# Minibinder mutants against a mobilization protein

The target was a mobilization protein from Pseudomonadota, possibly a single domain of it.

Target sequence: MATLEQQLAELEQKTARLKDKIKKQDTAEKVVIGGMMLAYARKNPNNAKRLLELMQTELREQDLKRVQRAVSELNLVVGNAELASIGNHQGGNYANT

Starting binder: MSDDAIIGYIIHSAFIKFIKRTGLSSSSSSSSDDDAALMAIYKRAKKNAKRIVKEMSDDDDDQ

Modelled complex:
């Protein structure tokens, strides 16, 4: 029969593991939210443009460096949408190379 | 080792800072269509993320 002190130690250890699991799940939720916002923004150039502005306004330079690849992807989405609009209007004689 | 995870976390943090500073959800006269659209994708992403994370918890290795 485990002593009361041993039983308490086991409960404290189980509690610490559950707290760690909850923290990891909370972090995973934030990661998933951000990733999905990026994915949704890639589907809509207007959302991509607004998300870019938000990121550049709210992030510090250190964080902005870290997400530069996402910034580049969103810039391409906006630029491709503008090119597609221009090409659709012009009828495809845009490639005068 | 996951740059995509870091990017996602930072994007979420930036959006939270934005809504806190602008009061987007409380009563903002700057609630333009573009800001409302971003709020909508955030809410959709949050709902889906809660389901995904909850399903990961529910599996609890029933193996």
């Amino acid at each position: 029969m485990a002593t009361l002190e041993q039983q308490l130690a086991e409960l404290e250890q189980k509690t610490a593991r559950l707290k760690d699991k909850i923290k990891k799940q909370d972090t995973a939720e934030k990661v998933v939210i951000g990733g999905m916002m990026l994915a949704y923004a890639r589907k809509n150039p207007n959302n991509a443009k607004r998300l870019l502005e938000l990121m550049q306004t709210e992030l510090r330079e250190q964080d902005l460096k870290r997400v530069q690849r996402a910034v580049s992807e969103l810039n391409l989405v906006v630029g491709n949408a503008e090119l597609a609009s221009i090409g659709n209007h012009q009828g495809g004689n845009y490639a005068n190379t | 080792m996951s740059d995509d995870a870091i990017i996602g976390y930072i994007i979420h943090s930036a959006f939270i800072k934005f809504i806190k500073r602008t009061g987007l959800s409380s009563s903002s006269s700057s609630s333009s269509d573009d800001d409302a659209a971003l709020m909508a994708i955030y809410k959709r992403a949050k709902k889906n993320a809660k389901r995904i994370v909850k399903e990961m918890s529910d599996d609890d290795d029933d193996q």

All structures and binding effects described here were predicted by computation, not measured.

## I41->H + A49->L

On the binder's second helix, I41 lay against target M37 and Y40, and A49 against target V32 and I33. The mutant was a poorer predicted binder than the starting design. H41 gave up M37 and hydrogen-bonded to target N47. L49 reached target E29, while binder V53 lost target Q25 and A28, suggesting that the larger leucine pushed the helix outward.

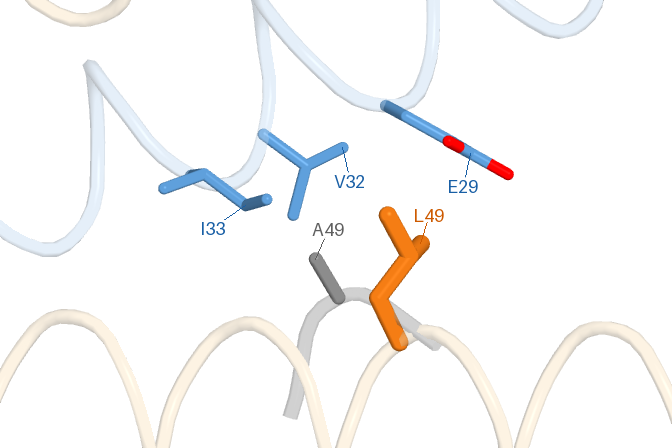
A49->L beside target E29, V32 and I33, with the old side chain gray, the new one orange and target residues blue. Only one of the repeated predictions is pictured each time, with dashes for its possible hydrogen bonds; the description keeps to bonds found in a majority of the models.

## I11->V + H12->F

On the first helix, I11 touched target G34, L38 and M55, and H12 touched target K30 and I33. The prediction was essentially unchanged. Both replacements kept the same partners, so apparently neither the missing methyl group nor the less polar ring mattered much. The starting design stayed.

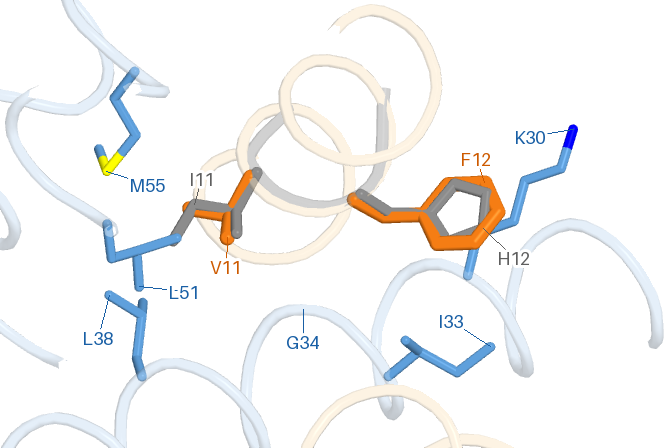
I11->V and H12->F among target K30, I33, G34, L38, L51 and M55.

## I6->R + I11->V + D34->A + A37->S

Binder I6 rested on target R66, I11 on G34, L38 and M55, and D34 on R50, while binder A37 only grazed target N47. This mutant came out ahead in the prediction and became the working design.

S37 hydrogen-bonded to N47, and binder A14 gained target M55. V11, A34 and R6 kept the old partners, although R6 now put two positive charges close together. The hydrogen bond may have helped, but no change was isolated.

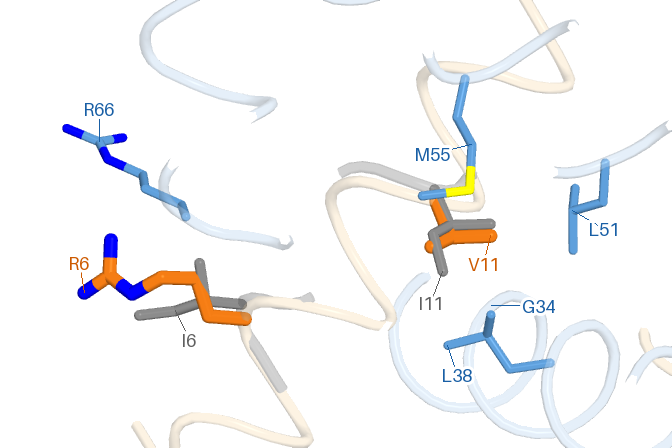
I11->V and I6->R with target G34, L38, L51, M55 and R66.

## A5->Q + I10->R + R21->K + S37->L

Binder A5 touched target V31, and I10 nestled among target L59, R66 and V67. Binder R21 formed a salt bridge with target E58, and S37 bonded to N47. The mutant fell far behind in the prediction, with no reliable placement on the target. An arginine between hydrophobic residues and next to R66 was a plausible cause, though the other changes could have contributed.

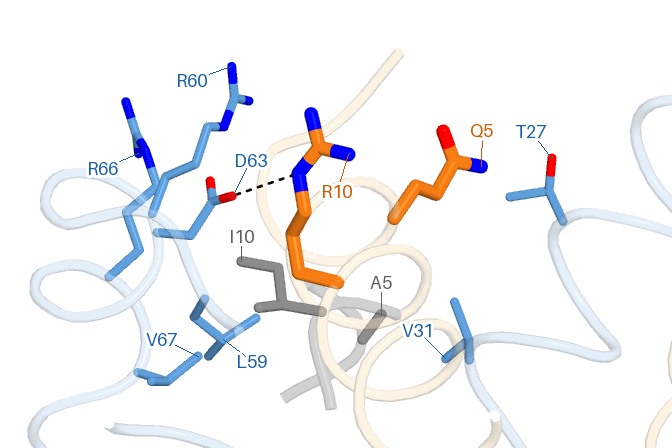
I10->R and A5->Q with target T27, V31, L59, R60, D63, R66 and V67.

## F15->R + R21->V

The binder's F15 ring lay on target M37 and L54, and R21 paired with target E58. Replacing both gave a much poorer predicted binder whose position was uncertain. Putting a charge on that hydrophobic patch was probably costly, and valine could not maintain the salt bridge.

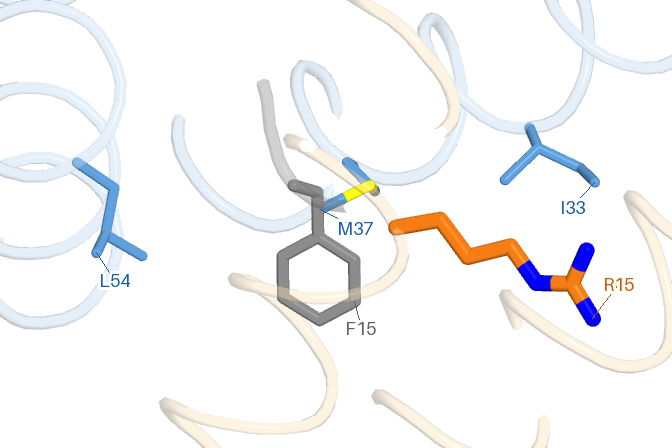
F15->R with target I33, M37 and L54.

## I7->V + G8->M + K17->V + A45->S

Binder I7 contacted target V67 and R69, and G8 skimmed target K30, V31, G34 and G35. Binder K17 leaned on target E58, and A45 on target I33 and M36. The mutant came out far behind in the prediction and had no well-defined binding mode. Glycine lets helices approach closely, so methionine may have crowded the interface, but the blame could not be assigned.

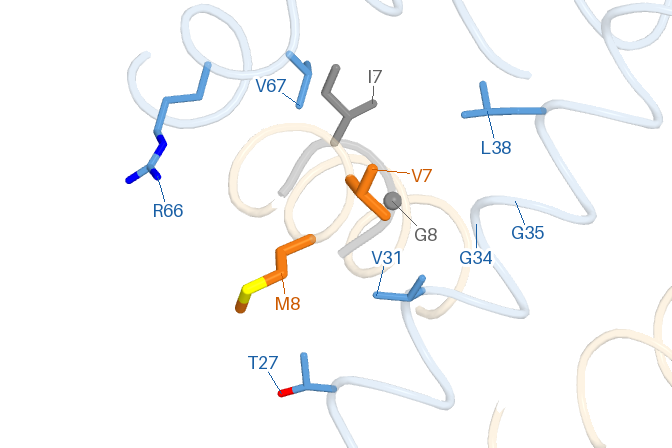
I7->V and G8->M with target T27, V31, G34, G35, L38, R66 and V67.

## I10->H + I41->A

Binder I10 sat against target L59, R66 and V67, and I41 against target M37 and Y40. The mutant was about level with the working design in the prediction and was not kept. H10 retained L59 and V67 and traded R66 for target D63, while A41 held only Y40. Position 10 thus accepted a polar ring, and position 41 seemed not to need bulk.

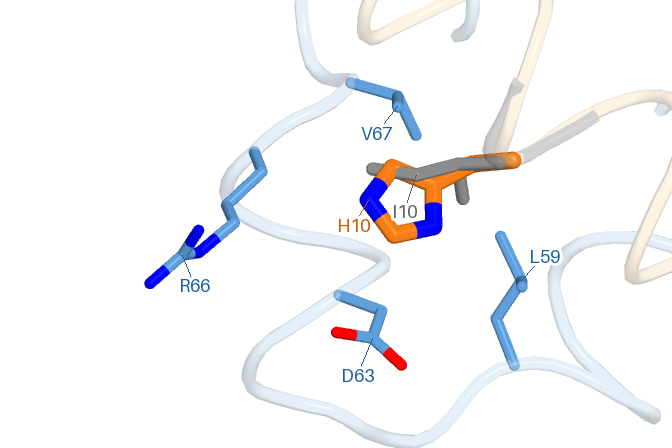
I10->H with target L59, D63, R66 and V67.

## A34->N + K50->Q

Binder A34 touched target R50, and binder K50 lay along target E29. Predicted binding hardly moved, so the working design stood. N34 stayed on R50, and Q50 hydrogen-bonded to E29. Neutral amides appeared to suit these charged neighbors without adding an advantage.

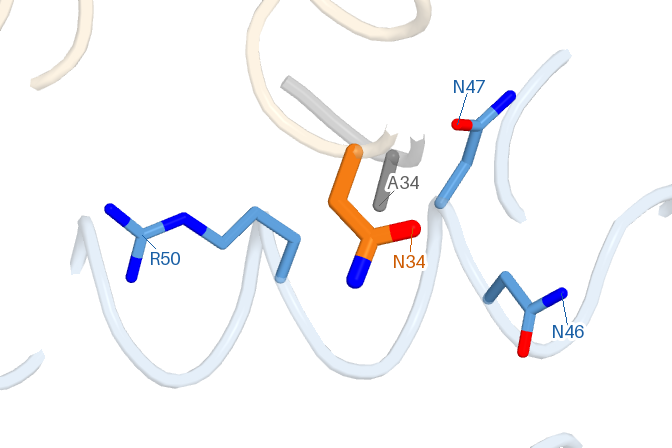
A34->N with target N46, N47 and R50.

## F15->W + R21->E + S37->G + I41->F

Binder F15 covered target M37 and L54, R21 paired with E58, S37 bonded to N47, and I41 met M37 and Y40. The prediction was about the same, and none of these changes was carried forward.

W15 kept both hydrophobic partners, and F41 added target M36. G37 lost the hydrogen bond, and E21 brought a like charge near E58. Either those polar interactions were dispensable or the larger rings compensated.

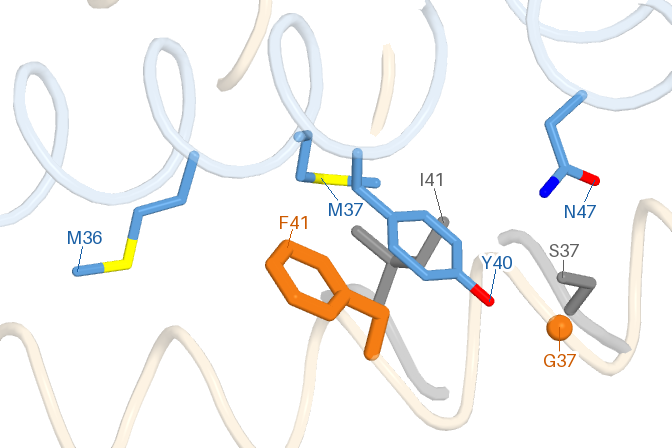
I41->F and S37->G with target M36, M37, Y40 and N47.

## Y9->F + A49->K

In the working design, Y9 touched target T27, K30 and V31, and A49 touched target E29, V32 and I33. The mutant was a far poorer predicted binder.

F9 retained only K30. K49 formed a salt bridge with E29 but left V32 and I33, and binder V53 again lost Q25 and A28. The ion pair apparently could not make up for the lost packing, though the missing tyrosine hydroxyl may also have mattered.

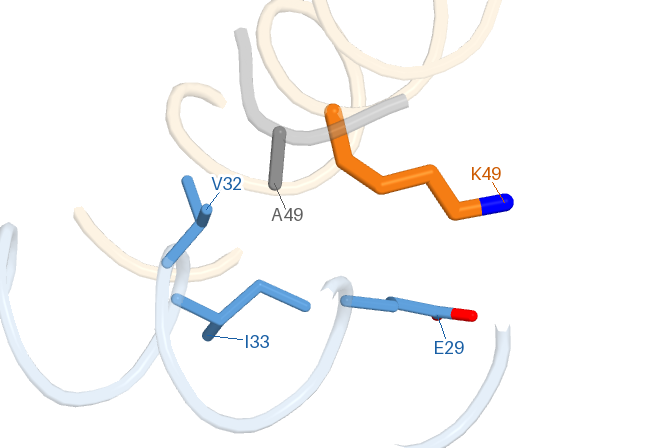
A49->K with target E29, V32 and I33.

## M1->L + R6->Q + F15->I + A49->M

Binder M1 brushed target V31, and R6 lay on R66. Binder F15 spanned target M37 and L54, and A49 faced E29, V32 and I33. The prediction put this mutant behind the working design.

L1 and Q6 made only glancing contacts, and I15 no longer reached L54. M49 kept its partners, but neighboring binder K50 lost E29. Too little side chain at 15, too much at 49, or both could have been responsible.

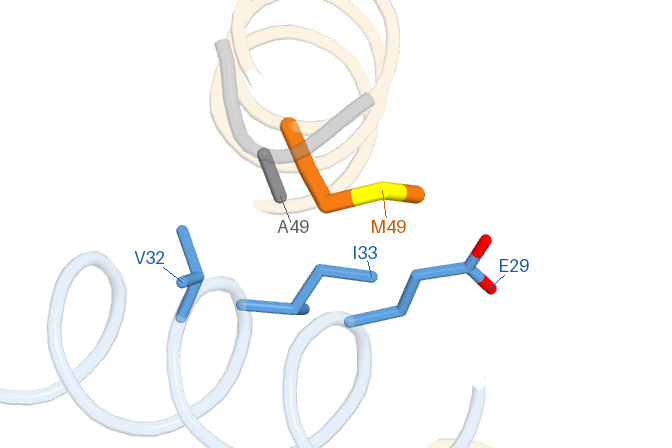
A49->M with target E29, V32 and I33.

## F18->N + D35->R

Binder F18 contacted target R50, L54 and E58, and binder D35 formed a salt bridge with that same R50. The result was a poorer predicted binder. N18 hydrogen-bonded to E58 and kept L54, but neither new residue held R50. Losing the aromatic surface and reversing a complementary charge probably outweighed the added hydrogen bonding.

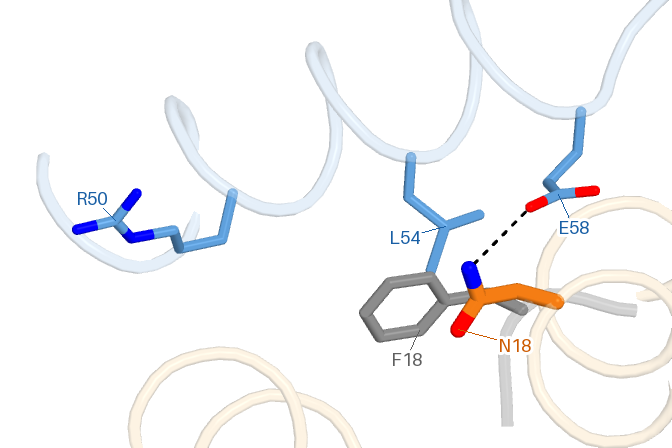
F18->N with target R50, L54 and E58.

## A45->H + D60->R

Binder A45 fitted against target I33 and M36, whereas D60 scarcely reached target K21. This pair came out behind in the prediction. H45 kept only M36, and R60 found no lasting partner. Binder S37, R44 and N48 lost contacts with target N47, Y40 and M36 respectively, as though the histidine had wedged the helix away.

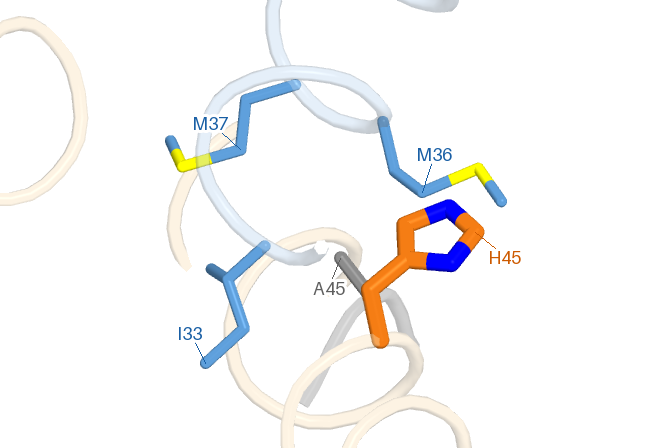
A45->H with target I33, M36 and M37.

## D3->E + S57->L

Binder D3 had no consistent partner, and S57, late in the second helix, hydrogen-bonded to target Q25. The mutant was a better predicted binder and took over as the working design.

E3 formed a salt bridge with target R69, and L57 lay along target K21 and Q25. Salt bridges also appeared from binder K50 to target E29 and from binder D61 to K21. The longer side chains may have secured both ends of the interface, though their separate effects were unknown.

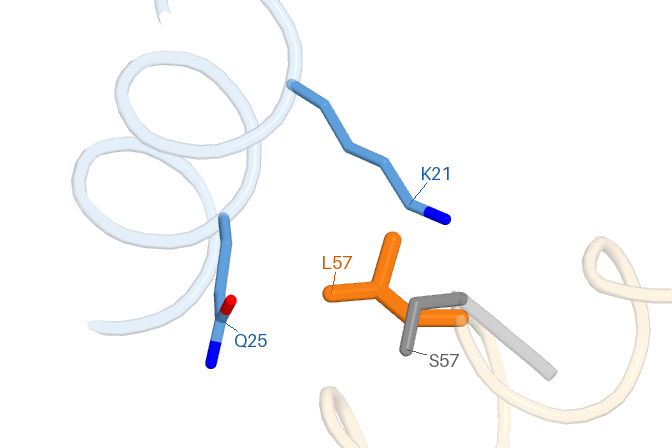
S57->L with target K21 and Q25.

## F15->K + K50->E

Binder F15 rested on target M37 and L54, and K50 now paired with target E29. In the prediction the mutant dropped far behind, and no trustworthy complex emerged. Lysine, like arginine earlier, presumably suited the hydrophobic patch badly, and E50 would be expected to repel E29.

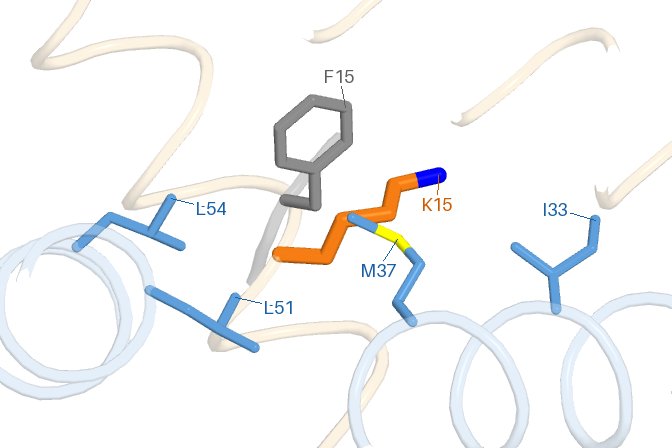
F15->K with target I33, M37, L51 and L54, the mutant being superimposed on the earlier design's pose.

## E3->W + G8->Y + F18->M + R44->L

Binder E3 paired with target R69, and G8 passed lightly over K30, V31, G34 and G35. Binder F18 touched target R50, L54 and E58, and R44 touched Y40. These changes made a much poorer predicted binder.

W3 lost the salt bridge, M18 lost R50, and L44 stayed on Y40. Y8 contacted target V31, G34, G35 and L38, but binder V11 lost G34 and I7 lost R69. As with methionine, bulk at position 8 may have forced the helices apart, although it was never tested alone.

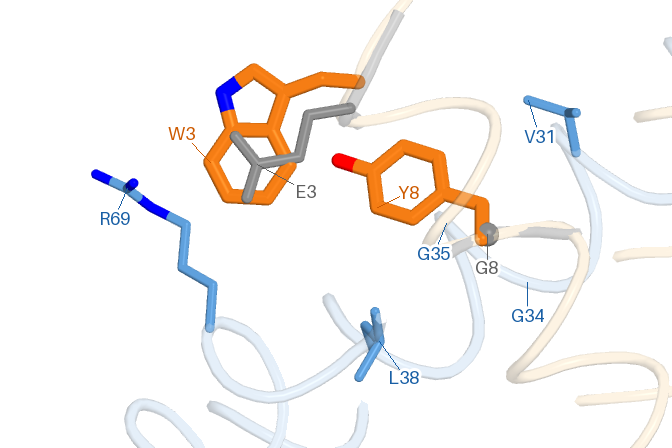
G8->Y and E3->W with target V31, G34, G35, L38 and R69.

## The final design

The best design carried D3->E + I6->R + I11->V + D34->A + A37->S + S57->L. It was a better predicted binder than the start, with a confidently modelled interface.

Final sequence: MSEDARIGYIVHSAFIKFIKRTGLSSSSSSSSDADASLMAIYKRAKKNAKRIVKEMLDDDDDQ

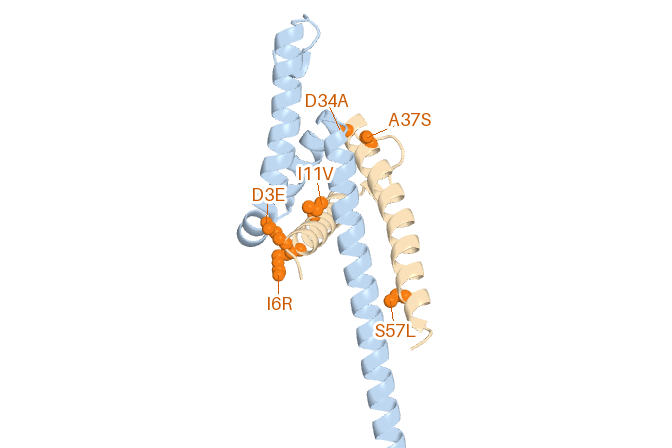
The final complex, with the target pale blue, the binder pale orange and side chains that differ from the start as orange spheres.

## What this target wants from a binder

The predictions favored two helices held close to the target's hydrophobic surface, though combined changes make each positional preference an inference. On the first helix, that meant an aromatic residue at 15 over target M37 and L54, phenylalanine at 18, and valine or isoleucine at 11 against target G34, L38 and M55. The tight positions did best when small: glycine at binder 8, and alanine at 45 and 49 along target V32, I33 and M36.

Around this core, the favored design matched binder E3 to target R69, D35 to R50, K50 to E29 and D61 to K21, with L57 against K21 and Q25. Binder positions 12, 34 and 41 allowed some variety. The predictions argued against a positive charge at 15, bulk at 8, 45 or 49, and charge reversal at 35 or 50. An added salt bridge or hydrogen bond did not appear to repay the loss of close packing.